The starting design is a 63-residue minibinder set against a DUF1788 domain-containing protein from Lactobacillales.

Target sequence: MRQITKRLDELREKIEVPGFFDNKGLGNEVGFYIFDYDPTDELVVREAIPQMKDYLERTQSRYKIQLFDMYDIILSFFEKRGYMEKNFQMEEKKGSLDWYEKMQKALKIATNNDYIVSYICEHLEEDAVIFITGIGKAYPIIRSHVILNNLQAVIENNPLILFFPGEYDDGKLKLFGKFEDDHYYRAFKIIEK

Starting design: MLNILELLIALKEAEEGKEGALEKVKEVLKKYYKGKTISEEEAIGKGIIYGIDEKEVKEALKQ

Co-folded model of the target and the binder:
């Protein structure tokens, strides 16, 4: 087992390699990567991400790092619509067991009007490496294989790193080391555990 | 109403370091576990990513 801080240093070093951002010229479409980690390291990873962004942007000017946290995007949807107070009252009237599905429908997950995909595409800059965070916070409203599949369809020119509190092995995503998701084979585990 | 939204708010307050936020997270996890909105395993995963270990989550769910 390898220390999270060493694995985070290796991640930064791999992104720093000249040509990482331009990897699409090797016949691959877009470099989608997964950085999986032990969920107990979440707070260390969470603190390291903005530090890594600042370092990479300070030490070169070829690209920037854009952070997209799934949890923050979902909250922004409800904050912008003024739904916070109304949403509390809705649960009391309708019961709780189907409301994850109602949230997914409101966000239009995996449709042509998917709010999360649209948000990312509207804010994405040409010269950016994409960091996707907040998967554990947002579960089960959005699942990792779903967001990866949906972004793969529309992101053509930006490398993407999904920070995953769990295990990614042989295309299998296992959130928190416990919740098996559908397979996703079009990504690479960027740093071995 | 929006069980997940109440949890999302509690998690946001914990990220901001607000006093009592982690106790609020545990209270919300218990509420949703008792109401069968989340499983014990889901509650543990949510707690762990905020530094609440598995044993502590399990104790909170029993109260």
């Amino acid at each position: 087992m390898r220390q999270i801080t060493k694995r985070l240093d290796e991640l930064r070093e791999k992104i720093e390699v000249p040509g990482f951002f331009d990897n699409k010229g090797l016949g691959n479409e877009v470099g989608f990567y997964i950085f999986d980690y032990d969920p107990t390291d979440e707070l260390v990873v969470r603190e390291a991400i903005p530090q890594m962004k600042d370092y990479l942007e300070r030490t070169q000017s070829r690209y920037k790092i854009q952070l997209f946290d799934m949890y923050d995007i979902i909250l922004s949807f409800f904050e912008k619509r003024g739904y916070m107070e109304k949403n509390f009252q809705m649960e009391e009237k309708k019961g709780s067991l189907d409301w994850y599905e109602k949230m997914q429908k409101a966000l239009k997950i995996a449709t042509n009007n998917d709010y999360i995909v649209s948000y990312i595409c509207e804010h994405l800059e040409e010269d950016a490496v994409i960091f996707i965070t907040g998967i554990g916070k947002a579960y089960p409203i959005i699942r990792s294989h779903v967001i990866l599949n949906n972004l793969q369809a529309v992101i053509e020119n930006n490398p993407l790193i999904l920070f995953f509190p769990g295990e990614y092995d042989d295309g299998k995503l296992k959130l928190f080391g416990k919740f098996e998701d559908d397979h996703y084979y079009r990504a690479f585990k960027i740093i071995e555990k | 109403m929006l069980n997940i939204l109440e949890l999302l708010i509690a998690l946001k307050e914990a990220e901001e370091g607000k006093e009592g936020a982690l106790e609020k997270v545990k209270e919300v996890l218990k509420k949703y576990y008792k109401g069968k909105t989340i499983s014990e395993e889901e509650a543990i995963g949510k707690g762990i990513i905020y530094g609440i270990d598995e044993k502590e989550v399990k104790e909170a769910l029993k109260q």

The binder rests on its first and third helices. The first lays leucines and isoleucines against target residues including Tyr71, Leu75, Met84, Phe88 and Trp99. The third meets the target around Pro39, the stretch from Gly136 to Tyr139, and Phe176 and Phe179. All structures and binding effects here come from computation, not experiment.

Round 1. Binder Ala10, in the first helix, has no steady target contact, while Ile48, in the third, lies against target Pro39 and Thr40. What do A10S and I48Q do together?

Result: The predicted effect is positive, and this becomes the working design. Ser10 makes no lasting contact, and Gln48 keeps both neighbours. Binder Ile4 gains target Pro140 and binder Ile49 gains Pro39, though binder Glu15 loses its salt bridge to Lys137. Glutamine may suit a partly exposed edge, but neither mutation can be credited separately.

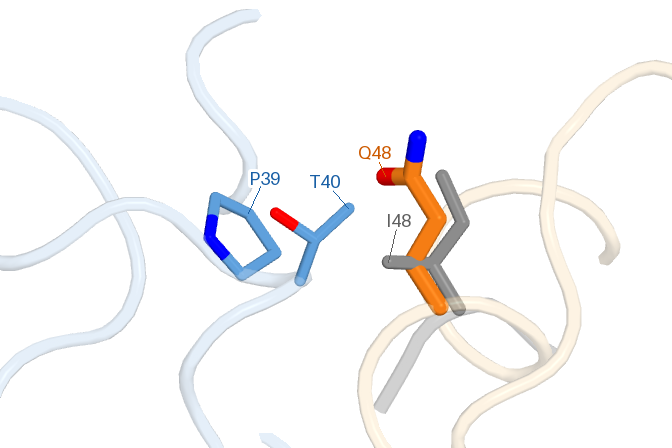
I48Q beside target Pro39 and Thr40, with the old side chain gray, the new one orange and target residues blue. Only one of the repeated predictions is pictured each time, with dashes for its possible hydrogen bonds; the text counts only contacts that most of the models share.

Round 2. Met1, at the binder's tip, only grazes target Glu92. How does M1F fare?

Result: Its predicted effect is negative, so Met1 stays. Phe1 just brushes target Glu91 and Ser96, while binder Leu5, Leu8 and Ile49 lose contact with Met103, Ile141 and Pro39, respectively. The ring seems to disturb the seating without finding a pocket.

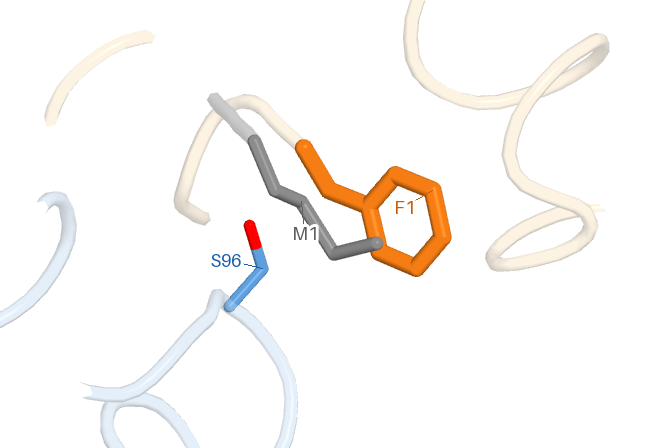
M1F near target Ser96.

Round 3. Binder Glu6, in the first helix, has no regular partner on the target. What follows from E6R?

Result: The predicted effect is positive, and E6R joins the working design. Arg6 lies against target Phe88 and forms a salt bridge with Glu92. Nearby, binder Met1 gains target Tyr100, Leu2 gains Trp99 as Asn3 loses it, and Leu8 gains Ala138. Arginine probably helps by offering both a long stem for the aromatic ring and a positive charge for the acid.

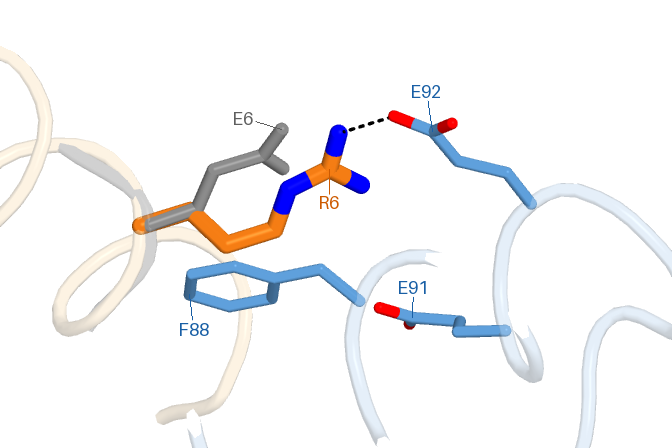
E6R with target Phe88, Glu91 and Glu92, the old binder laid onto the new pose.

Round 4. Binder Met1 now nestles against target Tyr100, Gln104 and Leu107. Binder Lys46, in the third helix, hydrogen-bonds to the backbone of target Gly136, Lys137 and Tyr139. What happens with M1F and K46H?

Result: The pair has a strongly negative predicted effect and is dropped. Phe1 touches target Phe78 instead of methionine's partners. His46 rests on Tyr139 and keeps only the hydrogen bond to that residue. Histidine probably cannot match lysine's reach, but M1F was unfavorable earlier and may share the cost.

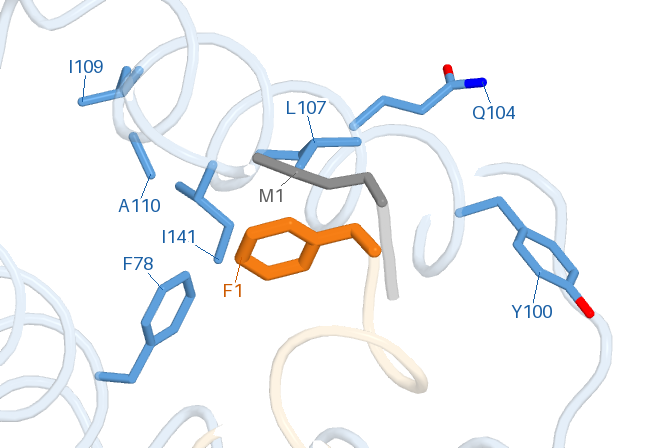
M1F among target residues including Phe78, Tyr100, Gln104 and Leu107.

Round 5. Binder Arg6 engages target Phe88 and Glu92. Binder Ile49, in the third helix, fits among target Pro39, Glu42, Gly136, Lys137 and Phe176, with a backbone hydrogen bond to target Arg46. How do R6Y and I49T compare?

Result: The predicted effect is sharply negative, and the working design stands. The binder shifts, and Tyr6 holds no steady contact. Thr49 keeps the hydrogen bond but loses target Pro39 and Glu42. The missing salt bridge and the smaller, more polar side chain could both contribute.

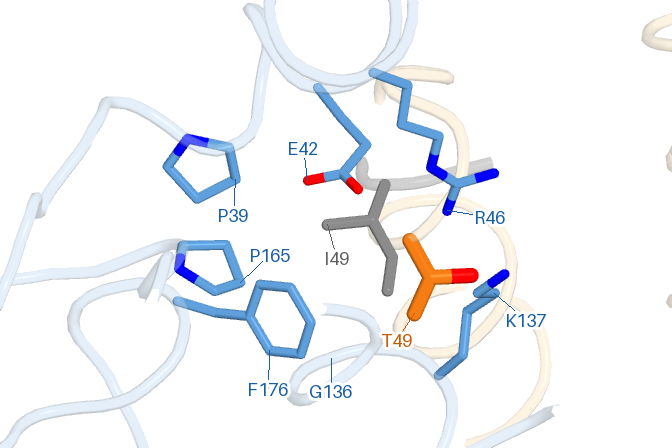
I49T with target residues including Pro39, Glu42, Arg46 and Phe176.

Round 6. Binder Leu11, in the first helix, makes only glancing contact with target Tyr71. What does L11F change?

Result: A large negative effect is predicted, so Leu11 remains. Phe11 is no better engaged with Tyr71, and the binder moves, with Met1, Ile4 and Leu8 losing target Tyr100, Pro140 and Ala138, respectively. Extra bulk may unseat the helix, although the contacts at position 11 do not explain the loss.

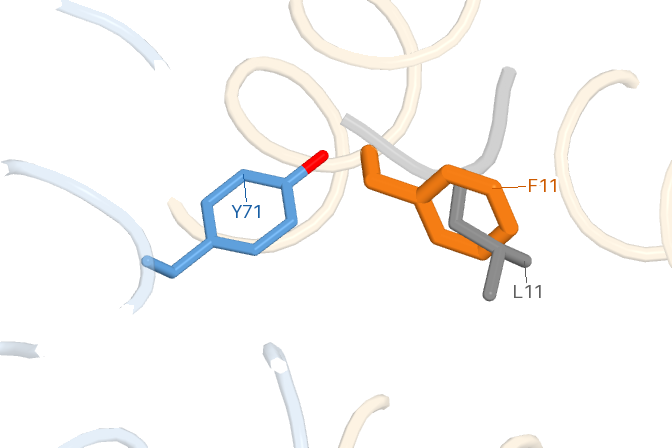
L11F beside target Tyr71.

Round 7. Binder Arg6 pairs with target Glu92 and leans on Phe88, while binder Lys46 bonds to the target backbone at Gly136, Lys137 and Tyr139. What comes of R6K with K46I?

Result: The predicted effect is strongly negative, and both are discarded. No reliable bound arrangement emerges. Lysine preserves the charge at position 6, whereas isoleucine's side chain cannot donate hydrogen bonds. That makes K46I the likelier cause, though it is not isolated.

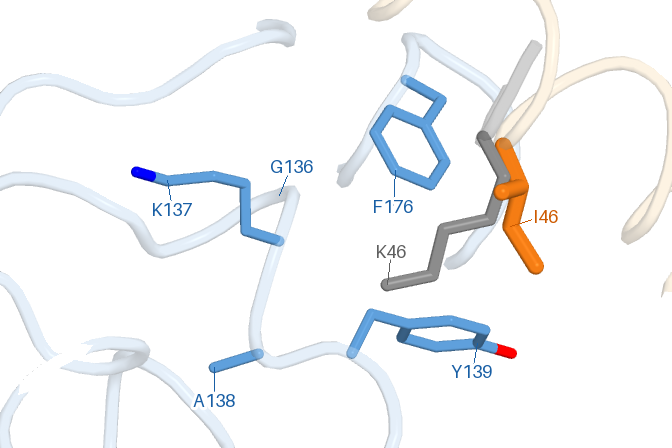
K46I near target Gly136, Lys137 and Tyr139.

Round 8. In the binder's first helix, Glu13 lacks a steady target contact and Glu15 forms a salt bridge with target Arg46. What is the effect of E13M and E15R?

Result: Heavily negative in the prediction, so both glutamates stay. The binder's placement becomes uncertain. Arg15 would put a positive charge near target Arg46 and Lys137, which suggests repulsion, but Met13 may also matter.

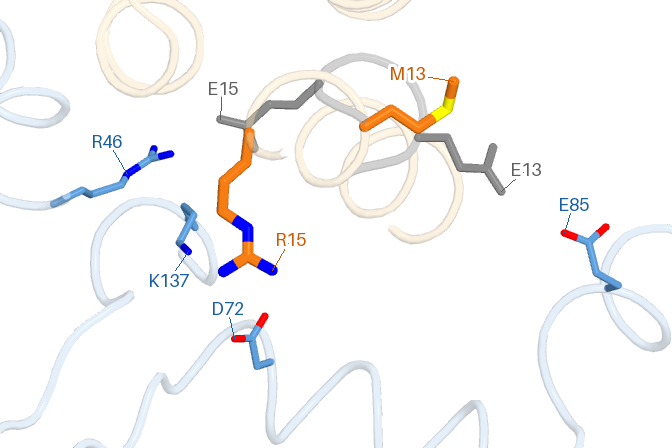
E15R and E13M with target Arg46, Asp72, Glu85 and Lys137, the variant laid onto the earlier pose.

Round 9. Binder Gly20 sits in a loop with no lasting target contact. How does G20N turn out?

Result: The predicted effect is essentially neutral, and the working design keeps Gly20. Asn20 also stays clear of the target. The loop apparently accommodates it without gaining anything.

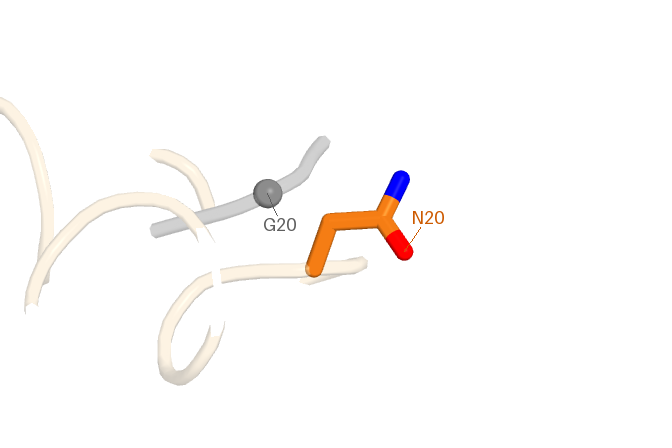
G20N, with no target residue close enough to draw.

Round 10. In the third helix, binder Glu42 lies against target Tyr139 and Phe179, and binder Tyr50 skims target Leu43, Arg46, Tyr71 and Lys137. What do E42L and Y50D bring?

Result: They bring a large negative predicted effect and are set aside. The complex cannot be placed with confidence. Branched leucine may fit the aromatic pair poorly, or losing the tyrosine ring may weaken the binder's own packing. The two cannot be separated here.

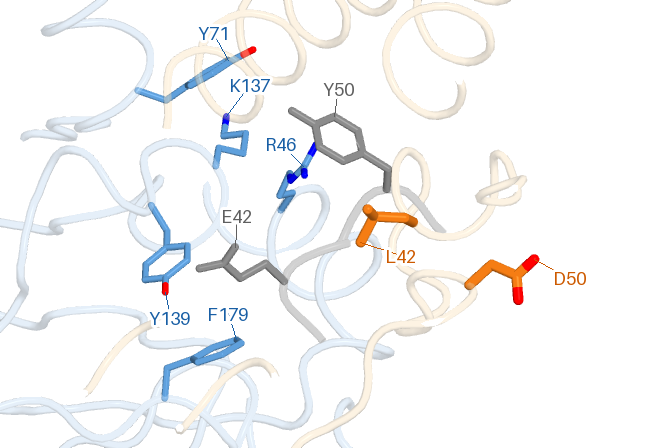
E42L and Y50D with target Arg46, Tyr71, Lys137, Tyr139 and Phe179, the variant laid onto the earlier pose.

Round 11. Binder Gly45, in the third helix, just meets target Phe176. What happens with G45L?

Result: The predicted effect is strongly negative, so glycine is retained. Leu45 does pack against target Phe176 and Phe179, but the binder shifts, and its Met1, Leu2 and Leu8 lose Tyr100, Trp99 and Ala138, respectively. Glycine probably permits a close approach that a side chain obstructs. A local gain in contact can cost contacts far away.

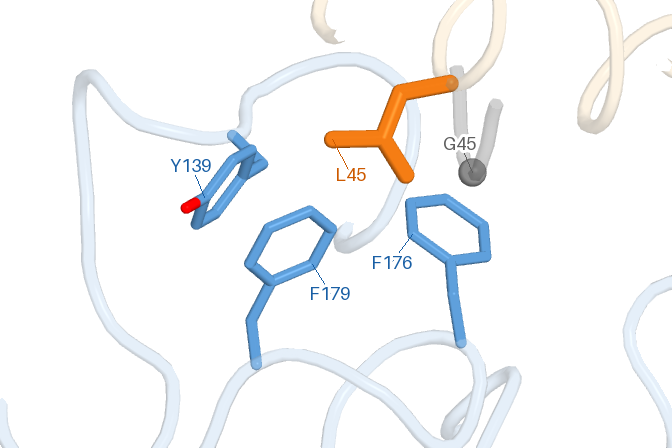
G45L beside target Tyr139, Phe176 and Phe179.

Round 12. In the first helix, binder Leu5 rests on target Phe78. Binder Lys12 lies along target Tyr71 and Leu75, with a backbone hydrogen bond to Tyr71 and a salt bridge to Asp72. How do L5A and K12Y perform?

Result: The prediction shows a large negative effect, and neither is kept. There is no dependable pose to inspect. Alanine gives up hydrophobic surface and tyrosine gives up the positive charge, so either could be responsible.

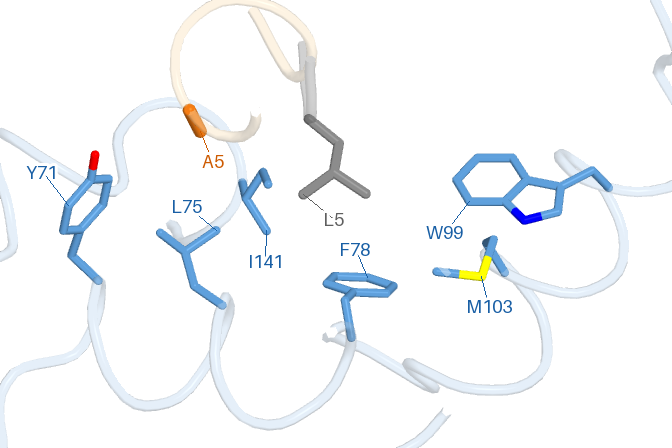
L5A with target residues including Leu75, Phe78 and Trp99, the variant laid onto the earlier pose.

Round 13. Binder Met1 contacts target Tyr100, Gln104 and Leu107, and binder Ile49 occupies the site lined by Pro39, Gly136 and Phe176. What about M1V with I49Y?

Result: This pair is also rejected, with a strongly negative predicted effect. The binder has no convincing placement. Tyrosine may overfill the isoleucine site, and valine may be too short to replace methionine.

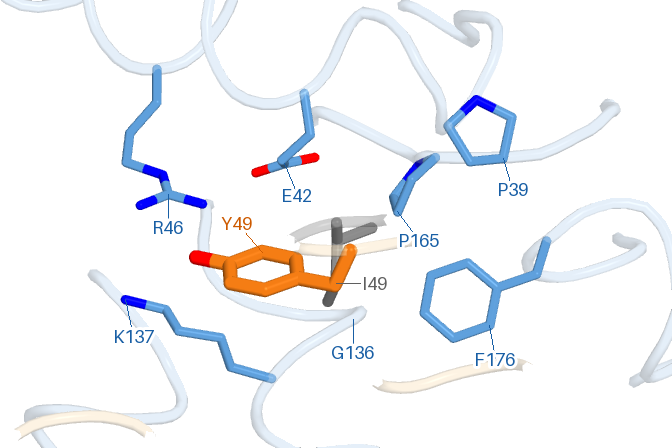
I49Y among target residues including Pro39, Gly136, Lys137 and Phe176.

Round 14. Binder Lys12 engages target Tyr71, Asp72 and Leu75, while binder Ile49 packs against Pro39, Lys137 and their neighbours. Where do K12H and I49M lead?

Result: Their predicted effect is steeply negative, leaving the working design unchanged. His12 retains only packing against target Tyr71. Met49 keeps target Glu42, Gly136 and Phe176 but loses Pro39, Lys137 and the hydrogen bond to Arg46. A new salt bridge from binder Glu54 to target Lys178 does not compensate. Both sites look less well matched, so the cost may be shared.

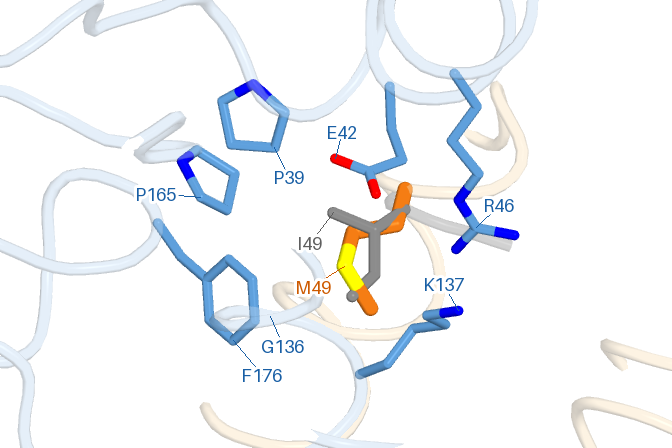
I49M with target residues including Pro39, Glu42, Arg46 and Lys137.

Round 15. Binder Lys12 pairs with target Asp72 beside Tyr71 and Leu75, and binder Gly45 lightly touches target Phe176. What do K12L and G45S do?

Result: The predicted effect is very negative, and the pair is not adopted. The binding pose is again uncertain. Leucine cannot form the salt bridge, and even serine might crowd position 45, though neither is tested alone.

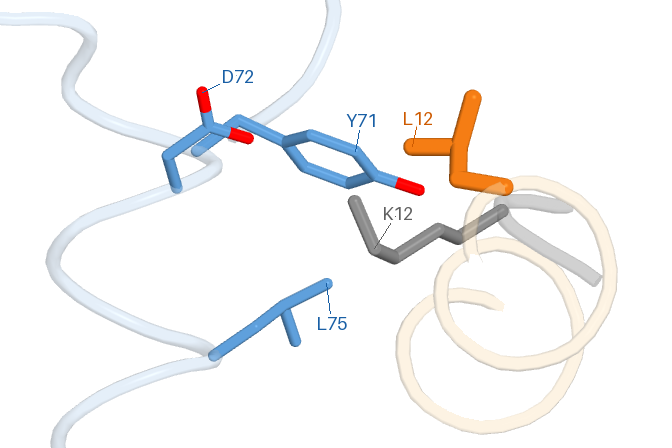
K12L with target Tyr71, Asp72 and Leu75, the variant laid onto the earlier pose.

Round 16. Binder Leu5 sits against target Phe78. How does L5K fare?

Result: A large negative effect is predicted, so Leu5 stays. Lys5 touches target Phe78 and Trp99, but the binder moves, and its Met1, Leu2 and Leu8 lose Tyr100, Trp99 and Ala138, respectively. A charged tip is probably poorly accommodated in this hydrophobic patch.

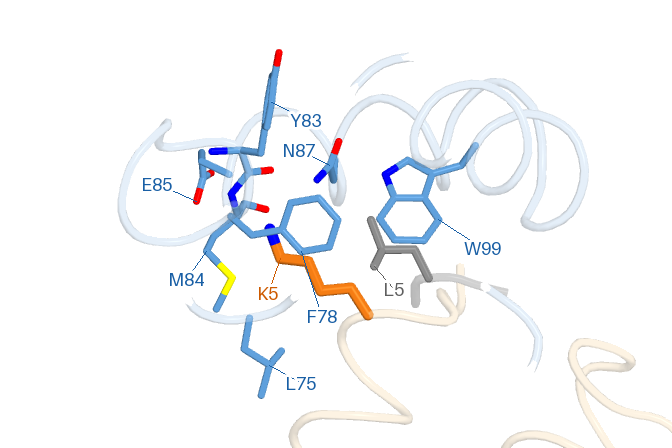
L5K among target residues including Leu75, Phe78, Met84 and Trp99.

The best design overall is the one from round 3, carrying E6R, A10S and I48Q. Its predicted binding is far better than the starting design's, and its interface is modelled with confidence.

Final design: MLNILRLLISLKEAEEGKEGALEKVKEVLKKYYKGKTISEEEAIGKGQIYGIDEKEVKEALKQ

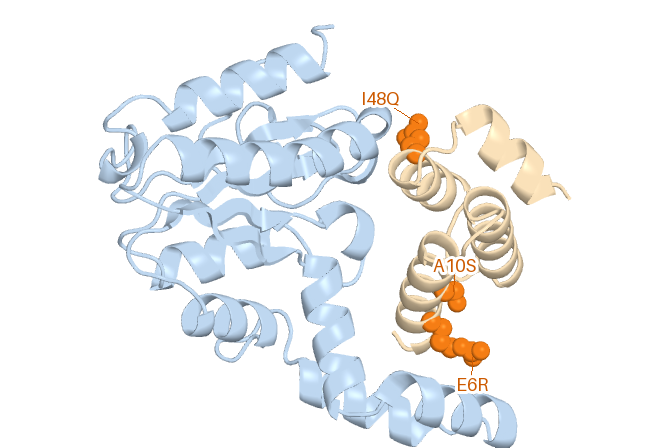
The final complex, with the target pale blue, the binder pale orange and the side chains that differ from the start as orange spheres.

Along the first helix, the predictions favor hydrophobic residues at binder positions 2, 4, 5, 8 and 9, covering target Phe78, Met84, Phe88, Trp99 and Ile141, with methionine at the tip. Complementary charges accompany this patch: binder Arg6 for target Glu92, Lys12 for Asp72, and Glu15 for Arg46. Of these, only Arg6 is supported by a single mutation.

Along the third helix, they favor glycine at binder position 45, lysine at 46 to reach the target backbone, and isoleucine at 49 between target Pro39 and Phe176. Glutamine suits position 48, and binder Glu41 and Glu42 cover target Phe179. Apart from Gly45, these preferences rest on paired mutations or contacts alone.

The clearest things the predictions disfavor are phenylalanine at binder positions 1 and 11, lysine at 5 and leucine at 45. An added contact appears worthwhile only if both helices stay seated.